An arginine on one helix of the target offers a binder both a positive charge to pair with and a long side chain to lean on. The target is the cell envelope biogenesis protein OmpA from Roseateles, and the binder is a 72-residue minibinder that meets it with its second and third helices. Every structure and effect here comes from computation, with no experiment behind it.

Target sequence: MSRKDQPLFQMQGRKGLHLLALAGVLLLSACAQTPPSPQIKPEKYTAVQVKQFKALGFVETDEGWELNLNTNLLFEFDSDRLQSHHVASIQRVAQAMQASGIEAIRIEGHTDNVGSADYNLRLSQRRANAVAQTLVEAGMKSDQMLVKGFGSQKPIADNKSEIGRAQNRRVILIIPAA

Starting binder: ELTEEELEALDEAELIELYDEALQEYLDAVDALLKGDPKSQEKSEKAFARMQRYNELIVLKRKRRKRRRRRR

Modelled complex:
């Protein structure tokens, strides 16, 4: 009957006197510690997925993988209404993204600098929403999408040229960085 | 394969038709790649590049048409 269990185990706060010797040794080791390379940067995505993203036309950036949709072919002039022949094409892109394991995405709308900033903010939001709705109709989940219009706030090209303005008029799909 | 001069001579409707063809080739190549045909990667990338080029030309045609109407 061993009831002499004592609560001696309290706290192991008793480091004992022999711990002092160990501390001296550890100091020498700490001085030699140049951190090894933290080279292993784990990729959230597999090599197969990355290959599939590239095949879809995604380009790696600081924010993740970006696909730039050509807004001048997606929308009627000054409209948030997708042209009917492009709805089916976007739905097939959505199916390919799902087959590649893409579940969480960001959708950003952008304009050139022509017109008021408030108008452009609303137009870009409606355009991003139209693309998001088409992706949802193809089976993507709306609660895994972040949808935002930026109007003319984030130009990627010179607004003084028509080519630059055309490049700024875009909707971007973003696969988040790992 | 059309030269750049030949592409620049096409009208907007012809360029849109080429864009739609390249889009279909892109989607078909992506589907084949996802089914395990690795040779489709280059085909997908080339089709996507053609889509981008045709879109640029369409923008230029629309810009020229807009300038002609404003000249009067």
């Amino acid at each position: 009957m061993s009831r002499k269990d004592q609560p001696l185990f309290q706290m192991q706060g008793r480091k004992g006197l022999h711990l002092l010797a160990l501390a001296g040794v550890l100091l020498l080791s700490a001085c030699a510690q140049t951190p090894p390379s933290p080279q292993i940067k784990p990729e959230k995505y597999t090599a197969v997925q990355v290959k599939q993203f590239k095949a879809l036309g995604f380009v790696e950036t600081d924010e993740g993988w970006e696909l730039n949709l050509n807004t001048n072919l997606l929308f009627e002039f000054d409209s948030d209404r997708l042209q009917s022949h492009h709805v089916a094409s976007i739905q097939r892109v959505a199916q390919a993204m799902q087959a590649s394991g893409i579940e969480a995405i960001r959708i950003e709308g952008h304009t050139d600098n022509v017109g008021s900033a408030d108008y452009n903010l609303r137009l870009s939001q409606r355009r991003a929403n139209a693309v998001a709705q088409t992706l949802v109709e193809a089976g993507m989940k709306s609660d895994q999408m972040l949808v935002k219009g930026f109007g003319s706030q984030k130009p990627i090209a010179d607004n003084k040229s028509e080519i630059g303005r055309a490049q700024n008029r875009r909707v971007i799909l973003i696969i988040p960085a790992a | 394969e059309l030269t750049e001069e030949e592409l620049e001579a096409l009208d907007e409707a012809e360029l849109i038709e080429l864009y739609d063809e390249a889009l279909q080739e892109y989607l078909d190549a992506v589907d084949a790649l996802l089914k395990g045909d690795p040779k489709s990667q280059e085909k997908s990338e080339k089709a996507f590049a053609r889509m981008q080029r045709y879109n640029e030309l369409i923008v230029l045609k629309r810009k020229r048409r807009k300038r002609r109407r404003r000249r009067r």

Each step makes one or more swaps in the running best.

## Step 1: L23H, V30L, S44Y

The binder's L23 rests on target S89 and its V30 on target L56, while its S44 touches target A55 and hydrogen bonds to that backbone. Does the L23H, V30L, S44Y variant outperform the running best at binding?

Prediction: No, it underperforms. No reliable bound structure emerges. All three side chains grow, so crowding is plausible, but none can be singled out.

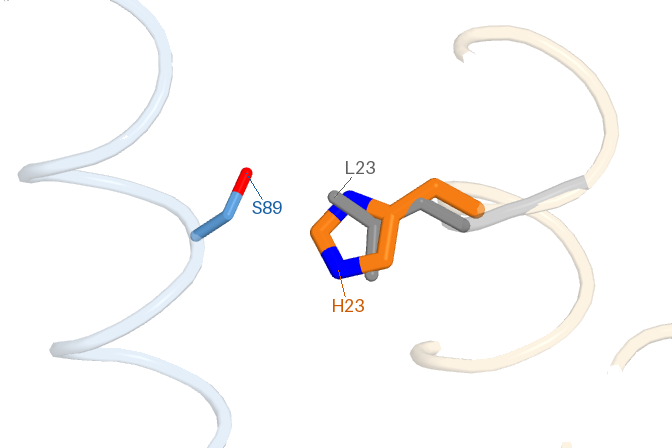
L23H near target S89, overlaid on the earlier pose, with the old side chain gray, the new one orange and target residues blue. The close-ups each come from a single predicted structure, whose polar contacts are dashed; the text follows the consensus of the predictions, so the two can differ.

## Step 2: N55D

The binder's N55, on its third helix, lies against L73 in a target loop. What is your verdict on N55D: tighter, looser or the same?

Prediction: Tighter. D55 hydrogen bonds to target N72, and a carboxylate may accept that bond more readily than an amide does. N55D is carried forward.

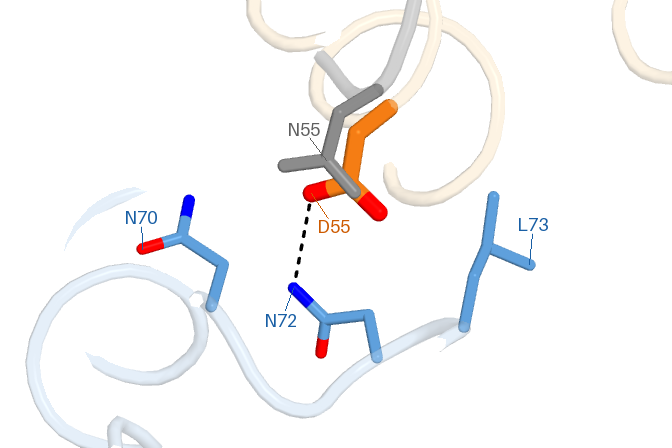
N55D beside target N70, N72 and L73.

## Step 3: E45M, K63H

The binder's E45 only grazes target K54 and A55, and its K63 sits against target E162. If we can afford only variants that improve binding, does E45M with K63H qualify?

Prediction: It qualifies; binding goes up. M45 packs against K54 and A55, and H63 stays on E162. The binder's Y26 and L33 gain contact with target V93 and Q52 respectively, while its S44 stops packing on A55. Methionine may cover the helix surface better, though either swap could be responsible. Both are kept.

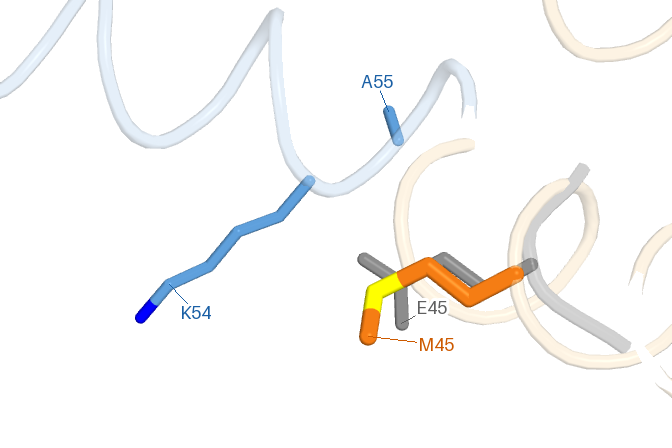
E45M beside target K54 and A55.

## Step 4: Y26E, L34Y, F48Y

The binder's Y26 hydrogen bonds to the backbone of target L56 and packs against L56 and V93. Its L34 touches target A96, and its F48 target G57 and L67. Do Y26E, L34Y and F48Y push affinity up or down?

Prediction: Down, by a long way. The model finds no convincing complex. A charge among nonpolar neighbours is one suspect, but the two new tyrosines could also contribute.

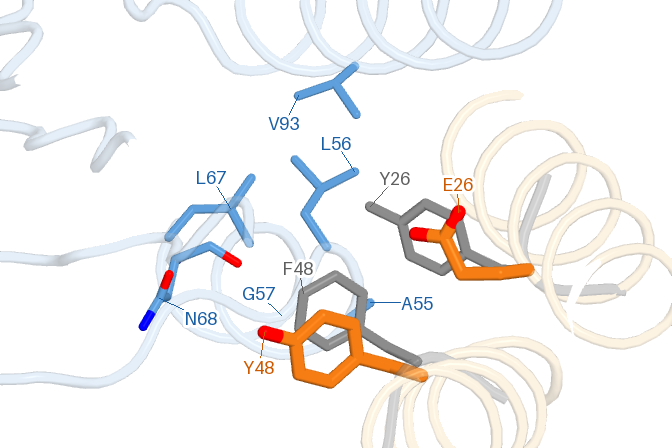
F48Y and Y26E overlaid on the earlier pose, near target L56, G57, L67 and V93.

## Step 5: L33V

The binder's L33 lies against Q52 and A55 on a target helix. Imagine changing only this residue, by L33V. How would affinity compare?

Prediction: Much higher. V33 keeps both partners, and the gains appear elsewhere: binder L23 meets target S89, D28 forms a salt bridge with target R92, and L34 reaches target Q52. The shorter side chain may let the whole second helix settle better. L33V is carried forward.

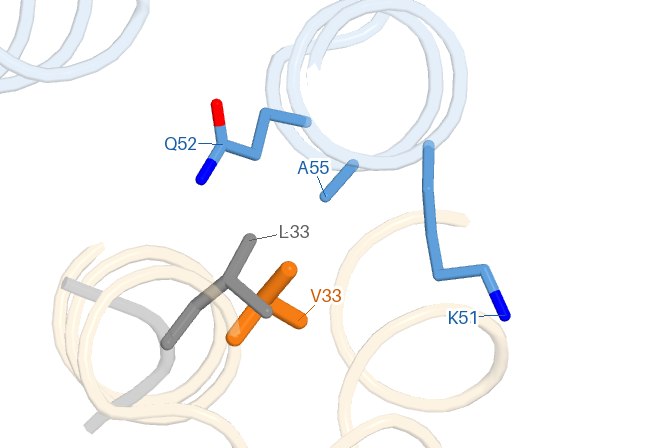
L33V beside target K51, Q52 and A55.

## Step 6: L27R

The binder's L27 packs against target S89 and R92, and its backbone hydrogen bonds to R92. Does L27R outperform the running best?

Prediction: No, it falls far short. No dependable binding arrangement remains. A positive charge beside R92 probably repels it, and the leucine's packing is given up too.

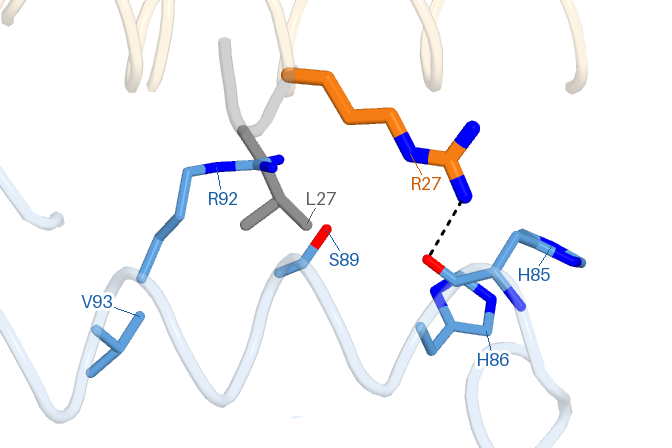
L27R near target S89, R92 and V93.

## Step 7: F48L

The binder's F48 rests on target G57 and the strand residue L67. Is F48L tighter, looser or the same?

Prediction: About the same. L48 only brushes target A55, L56 and G57. Elsewhere the binder gains contact with target I163, loses it with H86 and K54, and trades a hydrogen bond to K51 for packing. The ring appears dispensable here, but the running best keeps F48.

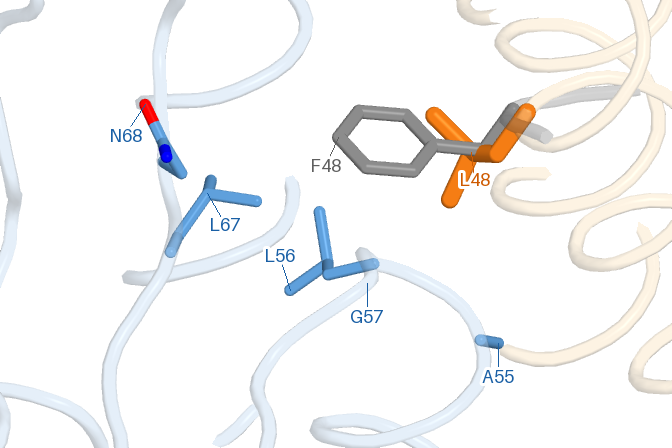
F48L near target A55, L56, G57 and L67.

## Step 8: L23T, D55L

The binder's L23 touches target S89, and its D55 both packs against and hydrogen bonds to target N72. On a budget for improvements only, does L23T with D55L qualify?

Prediction: It doesn't; binding is roughly flat. T23 hardly reaches S89, while L55 lies across target N70, N72 and L73. Binder Q24 gains a hydrogen bond to target R92, and Y19 leaves target H86. Packing may substitute for aspartate's hydrogen bond, or the swaps may offset each other. Neither is kept.

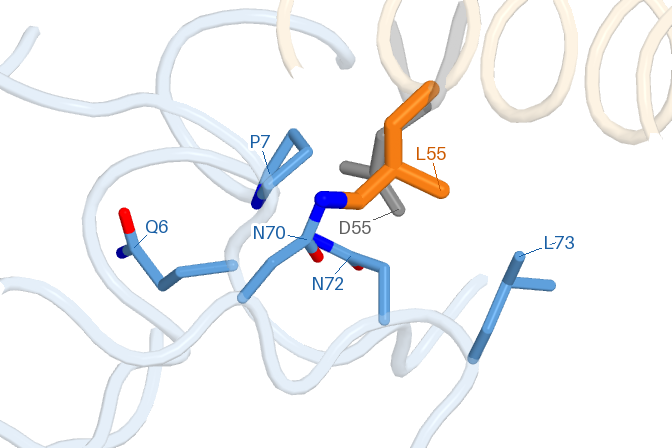
D55L beside target N70, N72 and L73.

## Step 9: Y26N

The binder's Y26 covers target L56 and hydrogen bonds to its backbone. Which way does Y26N move affinity?

Prediction: Sharply down. The complex can no longer be modelled with confidence. Asparagine can form hydrogen bonds, but it probably lacks the reach and nonpolar surface to replace the ring.

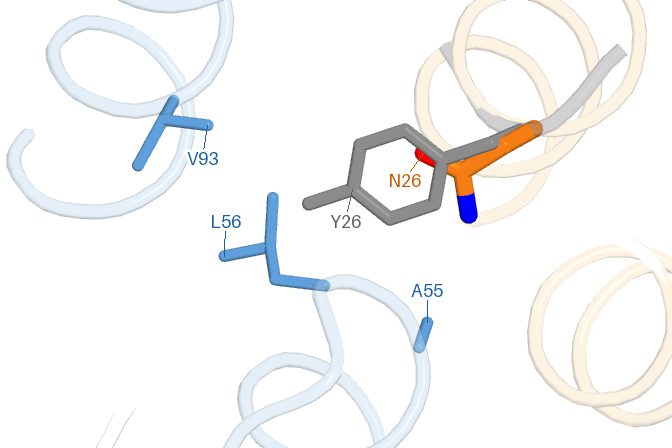
Y26N near target A55, L56 and V93.

## Step 10: L23Y, V33R, L34Y

The binder's L23 touches target S89, its V33 target Q52 and A55, and its L34 target Q52, A96 and A99. Picture a version with L23Y, V33R and L34Y. How would its affinity compare?

Prediction: Much lower. No credible docked structure is found. Three bulkier side chains may hold the second helix away from the target, though their separate effects are unknown.

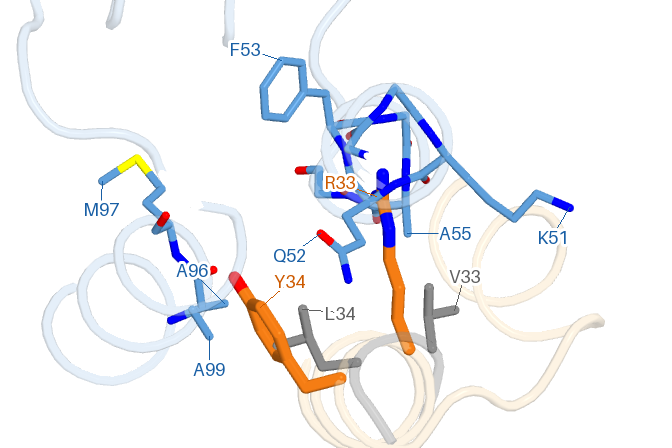
L34Y and V33R overlaid on the earlier pose, near target Q52, A55, A96 and A99.

## Step 11: Y19D, D20E, L60F

The binder's Y19 packs against target L73 and H86, its D20 skims target H85, and its L60 rests on target I163. Does the Y19D, D20E, L60F variant outperform the running best?

Prediction: No, it underperforms. D19 scarcely meets L73, and neither E20 nor F60 holds a steady contact. Binder D55 gains packing on L73, but hydrogen bonds to target K51, N72 and R92 disappear. The loss probably reflects this thinner interface, with no one swap isolated.

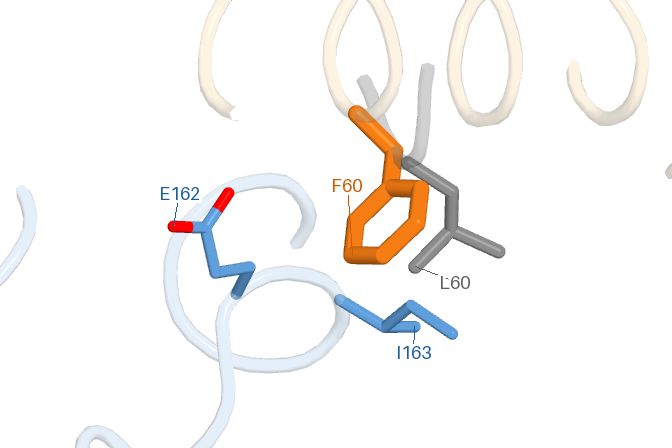
L60F near target E162 and I163.

## Step 12: L23I, Y26W, I58V

The binder's L23 sits on target S89, its Y26 on target L56 with a hydrogen bond to that backbone, and its I58 on target L73. Your verdict on L23I, Y26W and I58V: tighter, looser or the same?

Prediction: Tighter. W26 hydrogen bonds to the backbone of target A55 and L56 and packs against L56 and V93. I23 lightly touches target H86 and S89, and V58 stays on L73. Binder Q24, V30 and F48 gain contacts with target R92, A55 and L69 respectively, while E56 leaves target I163. The larger ring may fill this spot better, but the credit belongs to the set. All three are kept.

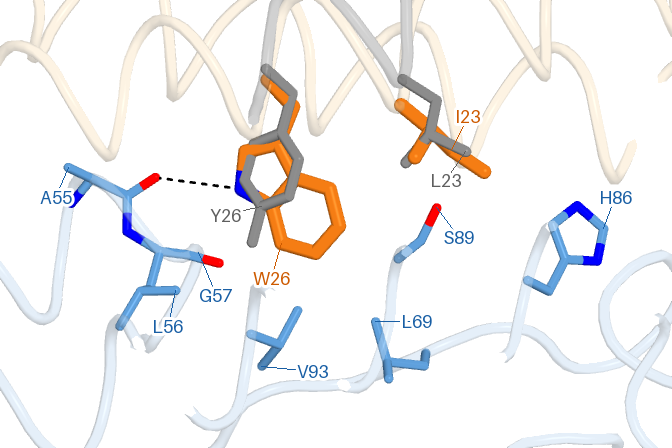
Y26W and L23I near target A55, L56, H86, S89 and V93.

## Step 13: W26T

The binder's W26 spans target L56 and V93 and hydrogen bonds to the A55 and L56 backbone. If only better binders get funded, does W26T qualify?

Prediction: It doesn't; binding drops steeply. The model cannot place the binder with confidence. Threonine, like asparagine, is probably too small for a spot that seems to need a large aromatic ring.

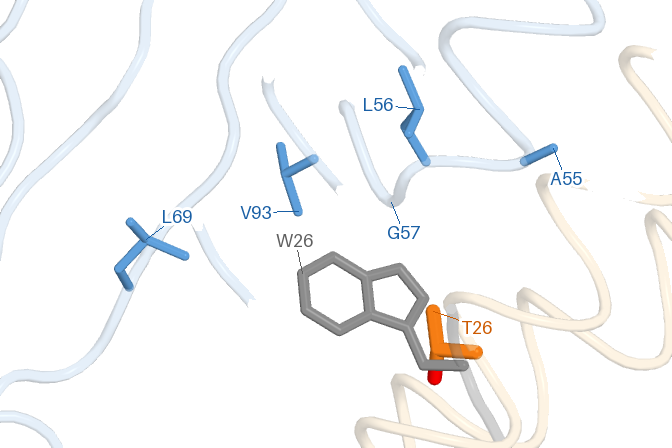
W26T near target A55, L56 and V93.

## Step 14: D31S

The binder's D31 forms a salt bridge with target R92. In your opinion, does D31S push affinity up or down?

Prediction: Neither direction, it seems. S31 makes only glancing contact with R92. Binder D28 also pairs with that arginine, which may make the second bridge expendable. D31 stays.

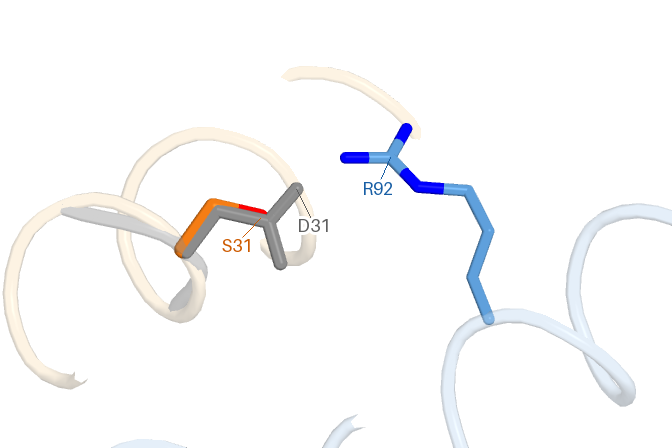
D31S beside target R92.

## Step 15: Y19L

The binder's Y19 packs against target L73. Suppose Y19L is the only difference. How would affinity compare?

Prediction: Lower. L19 still touches L73, but binder D20 loses its hydrogen bond to target H85, and Q41 and F48 lose contact with target A55 and L69 respectively. The ring may help seat the binder, though the local contacts do not explain the drop. Y19 stays.

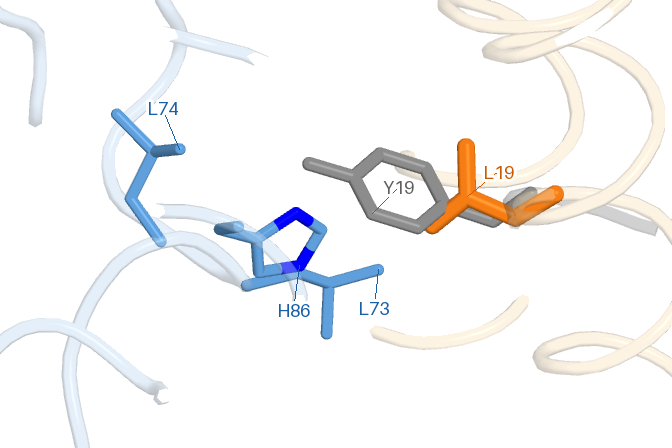
Y19L near target L73, L74 and H86.

## What this target wants

The best design comes from step 12 and carries L23I, Y26W, L33V, E45M, N55D, I58V and K63H. It has a confidently modelled interface and is predicted to bind far better than the start.

Final binder: ELTEEELEALDEAELIELYDEAIQEWLDAVDAVLKGDPKSQEKSMKAFARMQRYDELVVLKRHRRKRRRRRR

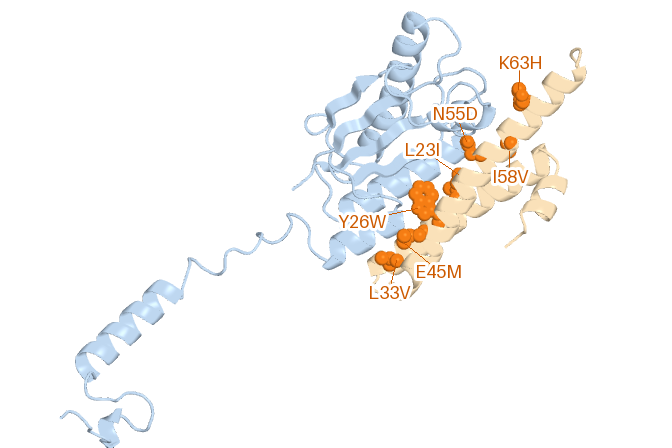
The final complex, with the target pale blue, the binder pale orange and side chains changed from the start as orange spheres.

The predictions favor a large aromatic residue at binder position 26, tyrosine or tryptophan, covering target L56 and V93 and hydrogen bonding to the nearby backbone. They favor compact valine at 33 against target Q52 and A55, and tyrosine over leucine at 19 against target L73. Beside target R92 they favor leucine at 27, with acidic partners nearby, although the one at 31 can be spared.

On the binder's third helix, aspartate beats asparagine at 55 against the target's N72 loop, and leucine may also serve. Position 48 accepts phenylalanine or leucine, while M45 and H63 are supported only as a pair.

The predictions argue against small polar residues at binder position 26 and against arginine at 27. Added bulk at 23, 30, 33, 34 and 44 also looks risky, though it appears only in combined swaps.